# Substitutions in a minibinder against DndE

The target was DndE, a bacterial protein involved in the sulfur modification of DNA. Its site was mostly helical, with aliphatic and aromatic side chains interspersed with polar ones.

Target sequence: MFSQIKTSSKNREIVSELTRKFNLGAENIIARIAIGYSLQSRKKFDPLDIKDSGGKEYSRSVLFGNYYPIYEFLVCTHYQIKNNDKDLPRYFKMHLDHGLEIIYEDIIDNPNLIGFDYLFDKIERGLSQIC

The starting binder had 74 residues in three helices: LEEEWIGYSLQGSLYIAAAELGLTRSGRLIIKLLEKLKKLFDIVMKEMGYSEEERKEVAEIDEKSIEKIENILQ

Predicted starting complex, target first:
């Protein structure tokens, strides 16, 4: 059972900045969104490539609350692994780091998209991709 | 199925976040999509070997998100 993950040192500042900029209230919300963005990219990461875990620490319960089973399922399906895989927390860590970087780059490229407008734009874009 | 799952993975996390934050701008559409996601999650979880109990747990999270939006929309 994994208990916590840590971001890279760089992403400690990014998660704080994105949380303030979007006015979402809690860092765990932006972290959950980041993991989802990263999984959608279809990228897969190798846990042996982790070089930096010096950032913000998130316990499993703080990061996911009651929603953990959904995020566990999403990551396990992405890698075709069982939920007892020893690398599961490393996959969460790597996708959190990657997703935060994706969101940050979006903000640089689209500086007028802030707050809930950013989230609604992504919801509407995703709906068109499904439909 | 894999293409649908990839499209829904980002949307699933966004829909849950919207429900948690009480955002209702597209609330009725989000409810319809969460109902579709419940079926899709169950199918994929079965293929991955998840137990009925585990699938029920995920379905309950989806259902609670729907209830939260419905309560706000009244």

Every structure and binding outcome here came from computation, and none from experiment. Each round was compared with the template, the best design up to that point.

## Helix 1 and the loop after it

Round 1 combined Y8N and I30V. Binder Y8, in helix 1, rested on target I130, while I30, in helix 2, had no steady partner. Here the pair kept predicted binding about steady, and the template stayed. N8 still met target I130 and V30 grazed target I123, suggesting that the ring was dispensable.

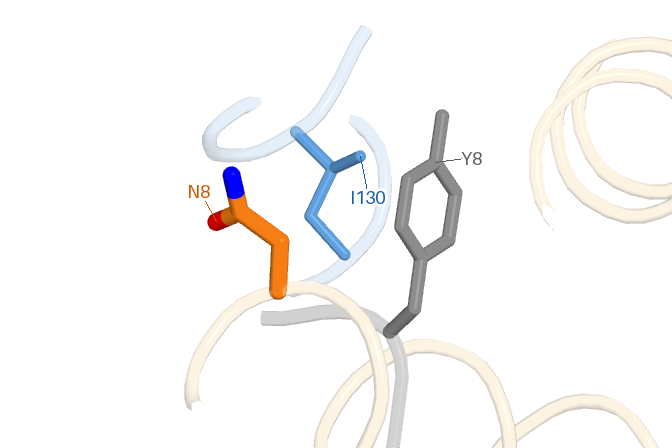
Y8N beside target I130, with the old side chain gray, the new one orange and the target blue. The close-ups each come from a single predicted structure, whose polar contacts are dashed; only those that persist from model to model count as bonds in the text.

Round 2 paired R25M, at a loop residue lying on target F120, with L33I, at a helix 2 residue against target L127. Following these substitutions, predicted binding was greatly reduced, and both were dropped. The binder could not be placed reliably, leaving the cause unresolved.

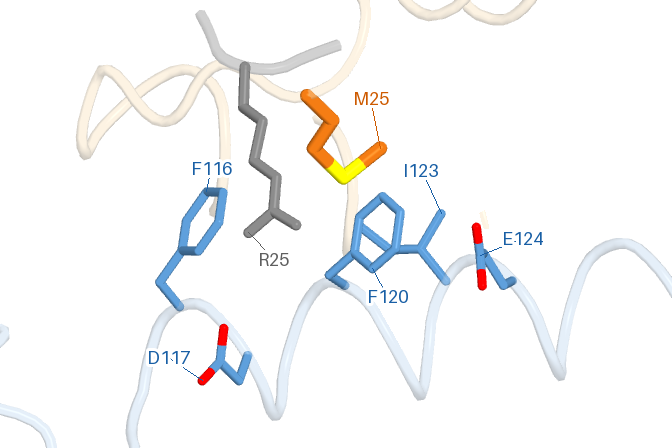
R25M near target F116, F120 and E124.

Round 3 tried L14S in helix 1, where the leucine touched target Y37. With this change, engagement was predicted to be roughly preserved, and the template stood. Serine also reached Y37, so that contact apparently needed little bulk.

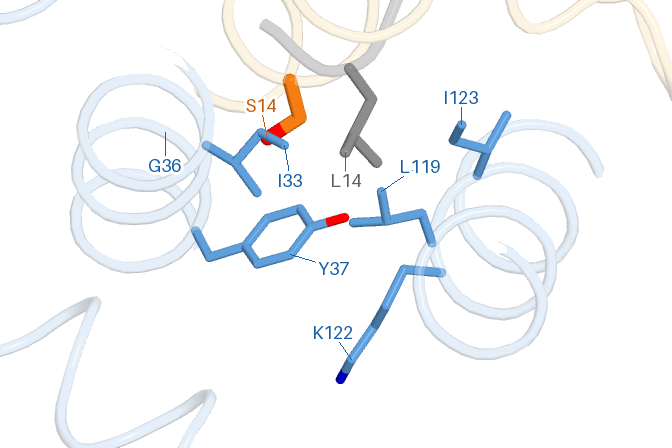
L14S among target I33, Y37, L119 and K122.

Round 4 introduced S26Y, at a loop position without a lasting contact, and L33A, shortening the leucine on target L127. The variant was a keeper, predicted to bind far better, and became the template. Y26 lay against target F120, E124 and L127 and hydrogen-bonded to E124, while A33 only brushed the surface. Binder I30 reached target I123, and binder K36 bonded to the backbone of target I130. The ring plausibly covered exposed nonpolar surface, though neither substitution was tested alone.

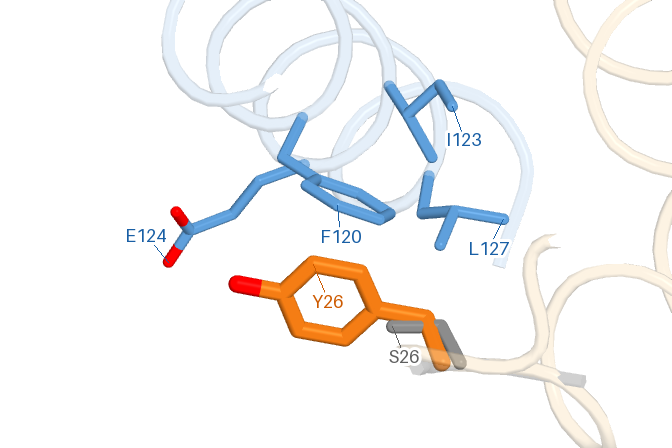
S26Y with target F120, I123, E124 and L127.

## Helix 1 and the connecting loops

Round 5 made A17I and E20L in helix 1. A17 sat on target I33, and E20 touched target Y67 and formed a salt bridge with target R32. In their presence, modelled binding appeared sharply diminished, and neither was kept. No dependable pose emerged. Crowding at position 17 or the lost carboxylate could have been responsible.

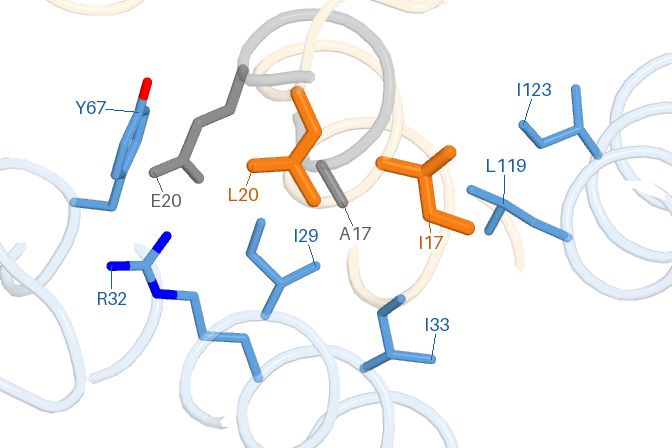
A17I and E20L laid onto the template's pose, near target R32, I33 and Y67.

Round 6 changed two loop residues through L23I and Y50M. L23 contacted target F116 and F120, and Y50 contacted target F73. Predicted binding afterward was about the same, so the template held. Both replacements kept those partners, suggesting that these phenylalanines accepted several hydrophobic shapes.

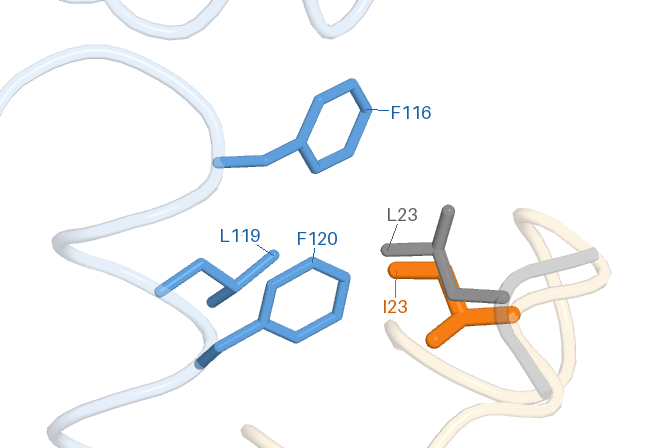
L23I beside target F116, L119 and F120.

Round 7 tested L21P in helix 1 and L29K in helix 2, whose leucines touched target I29 and L127, respectively. Here the pair lowered predicted binding and was discarded. K29 formed a salt bridge with target E124, but P21 had no stable contact, and binder W5, L10 and L14 each lost a packing partner. Proline, lacking a backbone NH, may have disturbed helix 1.

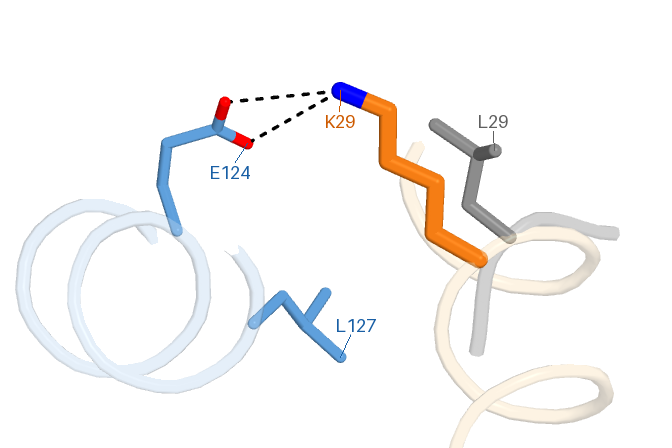
L29K near target E124 and L127.

Round 8 made W5L early in helix 1, where tryptophan lay across target F73, L74 and T77. Following W5L, computed binding was greatly enhanced, and this became the template. Leucine retained F73 and L74. Binder E2 gained contacts with target T77 and Q80, and the backbone of binder E3 bonded to target R42. The smaller side chain probably let this end of the helix settle more favorably.

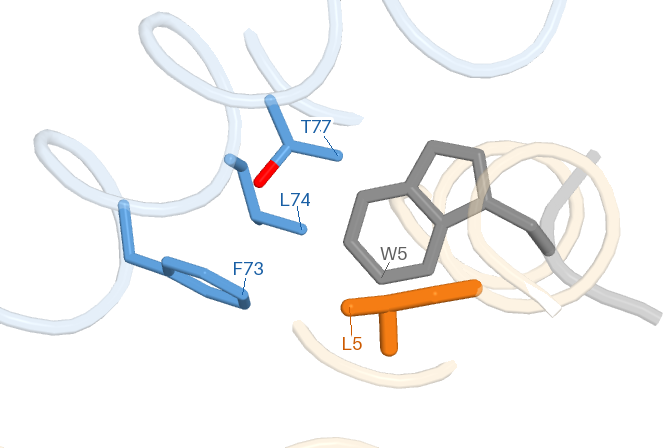
W5L against target F73, L74 and T77.

Round 9 applied E20L alone, replacing the glutamate that touched target I29 and Y67 and paired with target R32. With leucine there, engagement was expected to be severely impaired, and E20 stayed. The model found no convincing placement. This position seemed to need a polar group, and E20L could by itself have explained round 5.

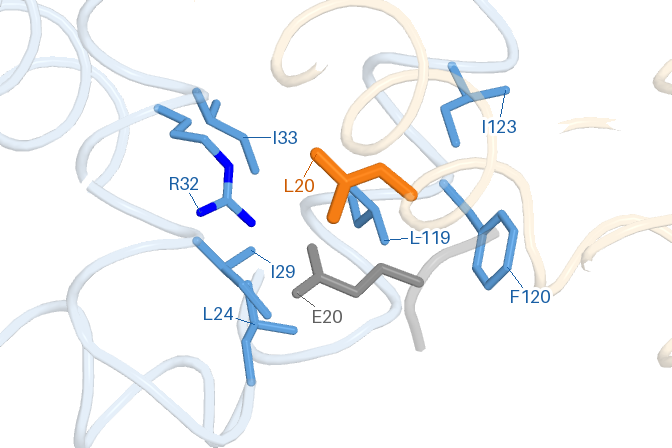
E20L laid onto the template's pose, near target I29, R32 and I33.

## Helix 3

Round 10 brought D62F and S65I. D62 skimmed target I70, and S65 had no regular partner. This variant was a keeper, with better predicted binding, and became the template. F62 packed against target I70 and I65 against target Y67, probably extending the hydrophobic interface. Binder E20 lost its salt bridge with target R32, so that bridge alone seemed not to explain the glutamate's importance.

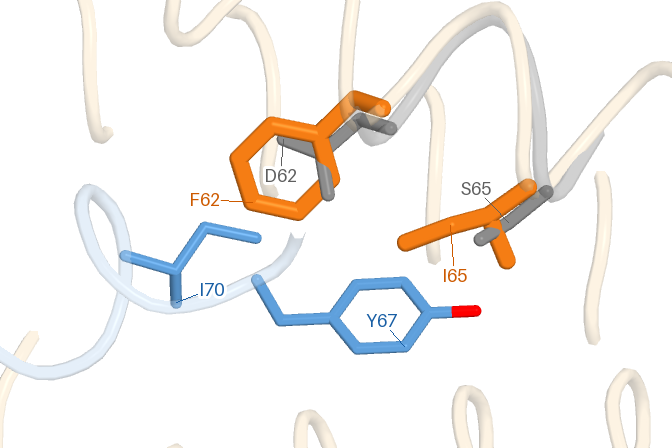
D62F and S65I beside target Y67 and I70.

## The contact faces of helices 1 and 2

Round 11 combined L10Q and K36W. L10 rested on target Y37 and Q40, its backbone bonded to target G36 and Q40. K36 touched target I130 and bonded to its backbone. With both substitutions present, predicted binding appeared diminished, and they were dropped. Q10 kept its contacts and added a hydrogen bond to Q40, whereas W36 lost hold of the target. Losing the lysine's contacts was a plausible but unisolated cause.

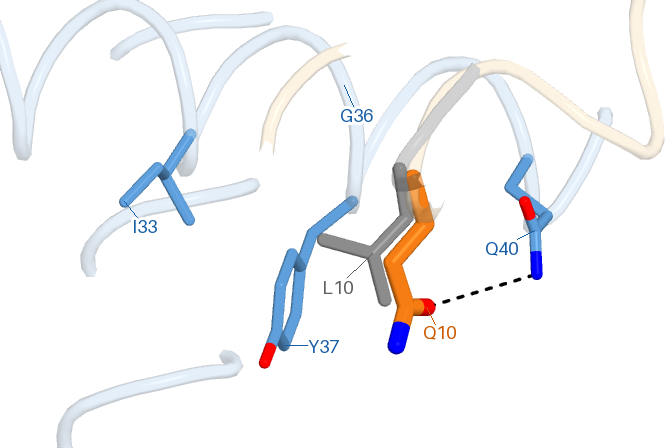
L10Q near target G36, Y37 and Q40.

Round 12 paired L29K with M48R in helix 2. L29 touched target L127, and M48 touched target F73 and T77. Modelled binding after the pair was essentially the same, leaving the template in place. Those contacts persisted, and R48 added hydrogen bonds to target T77 and the backbone of target C76 and I81, without evident benefit. The tolerance of K29 pointed toward proline as the problem in round 7.

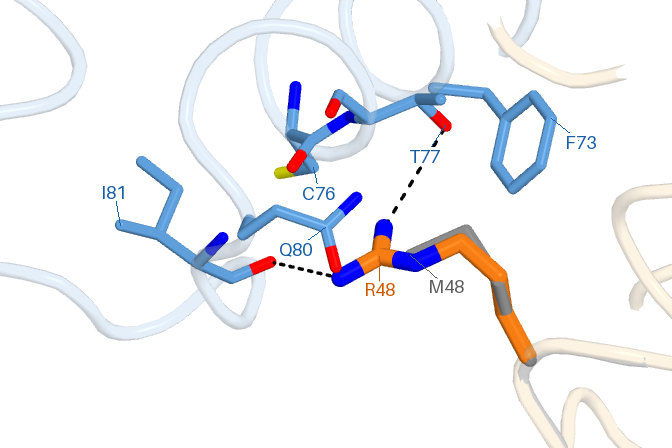
M48R with target F73, C76, T77 and I81.

Round 13 tried M45Y, at another helix 2 residue on target F73. Here the substitution kept predicted binding roughly level and was not retained. Tyrosine seemingly did methionine's job on F73. New hydrogen bonds from binder S9 to the backbone of target G36 and Q40 brought no clear gain.

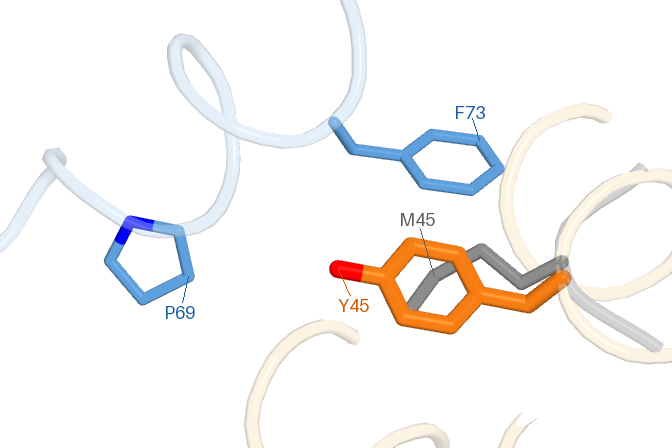
M45Y beside target P69 and F73.

Round 14 made L10D and Y15A in helix 1. L10 lay on target Y37 and Q40, and Y15 on target L127 and I130. Following these changes, predicted binding was steeply reduced, and both were rejected. D10 kept its packing but lost the backbone bond to Q40, A15 made no steady contact, and binder Q11 lost its contacts with target K122 and I130. Removing the ring, partly burying a charge, or both could have been costly.

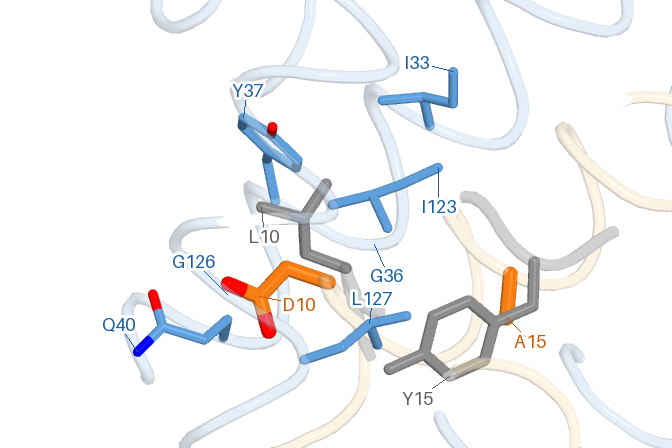
L10D and Y15A with target Y37, Q40, I123 and L127.

Round 15 joined L29V, at the contact with target L127, to K68I, at a helix 3 position with no persistent partner. With these installed, engagement was predicted to be largely preserved, and the template remained. Valine still reached L127 and I68 stayed unengaged, which probably explained the indifference.

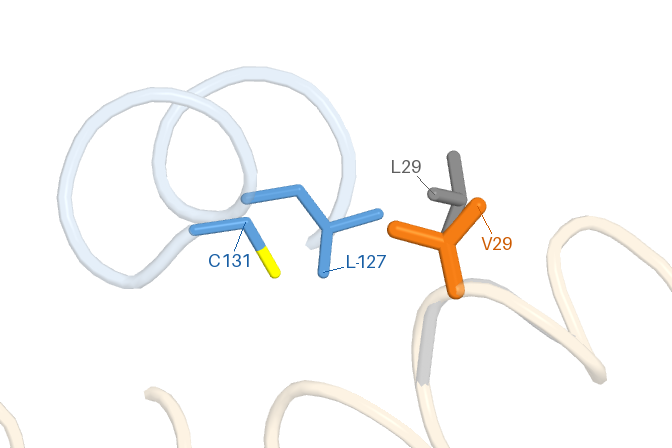
L29V near target L127 and C131.

Round 16 combined R28K and M48R in helix 2. R28 had no steady contact, while M48 lay on target F73 and T77. The variant showed no clear predicted gain or loss and was set aside. K28 remained free, and R48 kept the packing while bonding to the backbone of target C76. As in round 12, arginine's aliphatic stem may have stood in for methionine.

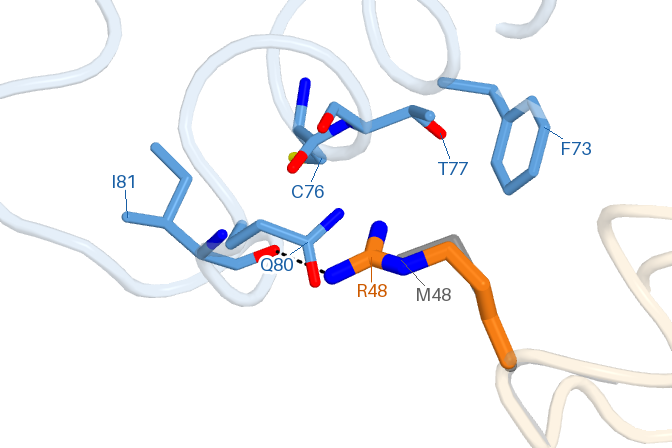
M48R among target F73, C76, T77 and Q80.

Round 17 tested L10V, at the leucine on target Y37 and Q40. In its presence, computed binding appeared little affected, and the template was unchanged. Valine contacted target I33, G36, Y37 and Q40 but lost the backbone bond to G36. A smaller hydrophobic residue seemed sufficient.

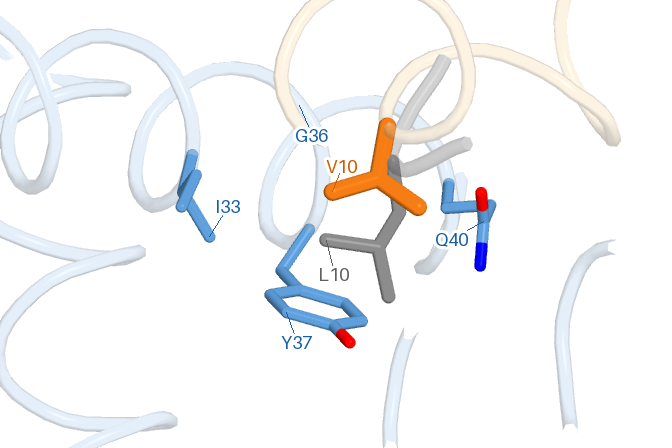
L10V against target I33, G36, Y37 and Q40.

Round 18 introduced E20M and V44W. E20 touched and hydrogen-bonded to target Y67, and V44, in helix 2, rested on target F73. Predicted binding after the pair was far weaker, and neither was kept. M20 still touched Y67 but lost the bond. W44 spread over target F73, C76, T77 and Q80, bonding to Q80, while binder L5 lost target F73 and binder E3 lost target R42. Another nonpolar residue at position 20 fitted the earlier losses, though tryptophan may also have displaced helix 1.

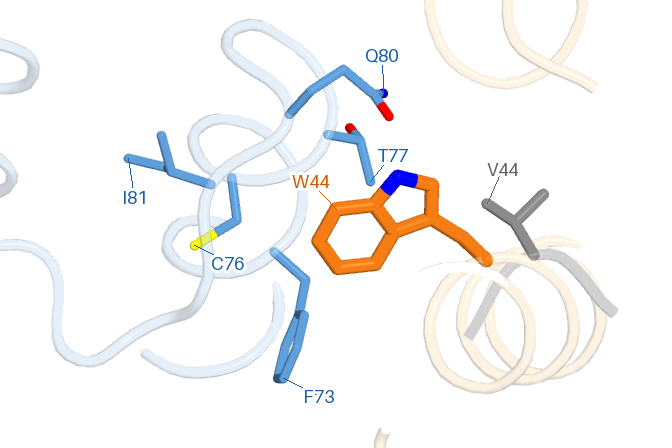
V44W with target F73, C76, T77 and Q80.

## The whole interface

The best design was the round 10 template, carrying W5L, S26Y, L33A, D62F and S65I. It had a confidently modelled interface and was predicted to bind far better than the start.

Its sequence: LEEELIGYSLQGSLYIAAAELGLTRYGRLIIKALEKLKKLFDIVMKEMGYSEEERKEVAEIFEKIIEKIENILQ

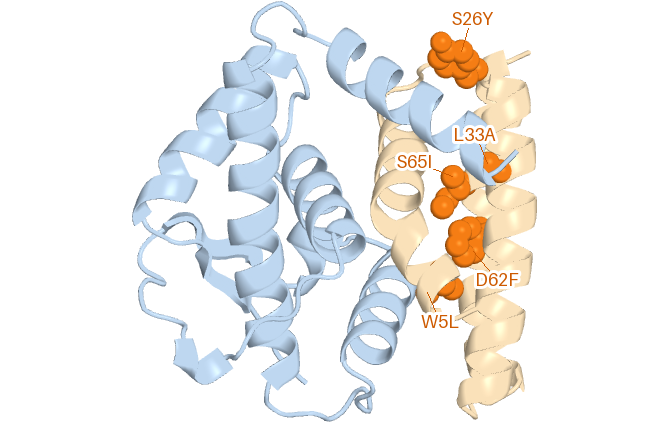
The final complex, with the target pale blue, the binder pale orange and side chains that differ from the start as orange spheres.

The predictions favored broad hydrophobic coverage of DndE with a few polar anchors. At binder position 5, leucine suited target F73 and L74 better than tryptophan did. Tyrosine at 26, introduced with alanine at 33, covered target F120, E124 and L127, while phenylalanine at 62 and isoleucine at 65 together covered target I70 and Y67. Glutamate at 20, near target Y67 and R32, was the clearest residue to preserve. Paired substitutions gave less certain support for keeping binder Y15, L21, R25 and K36.

Binder positions 8, 14, 23, 29, 45, 48 and 50 accepted alternatives that maintained their packing, and position 10 accepted valine. The predictions disfavored a nonpolar residue at 20 and, on paired evidence only, proline at 21, aspartate at 10 and tryptophan at 36 or 44. Extra hydrogen bonds alone did not reliably improve predicted binding.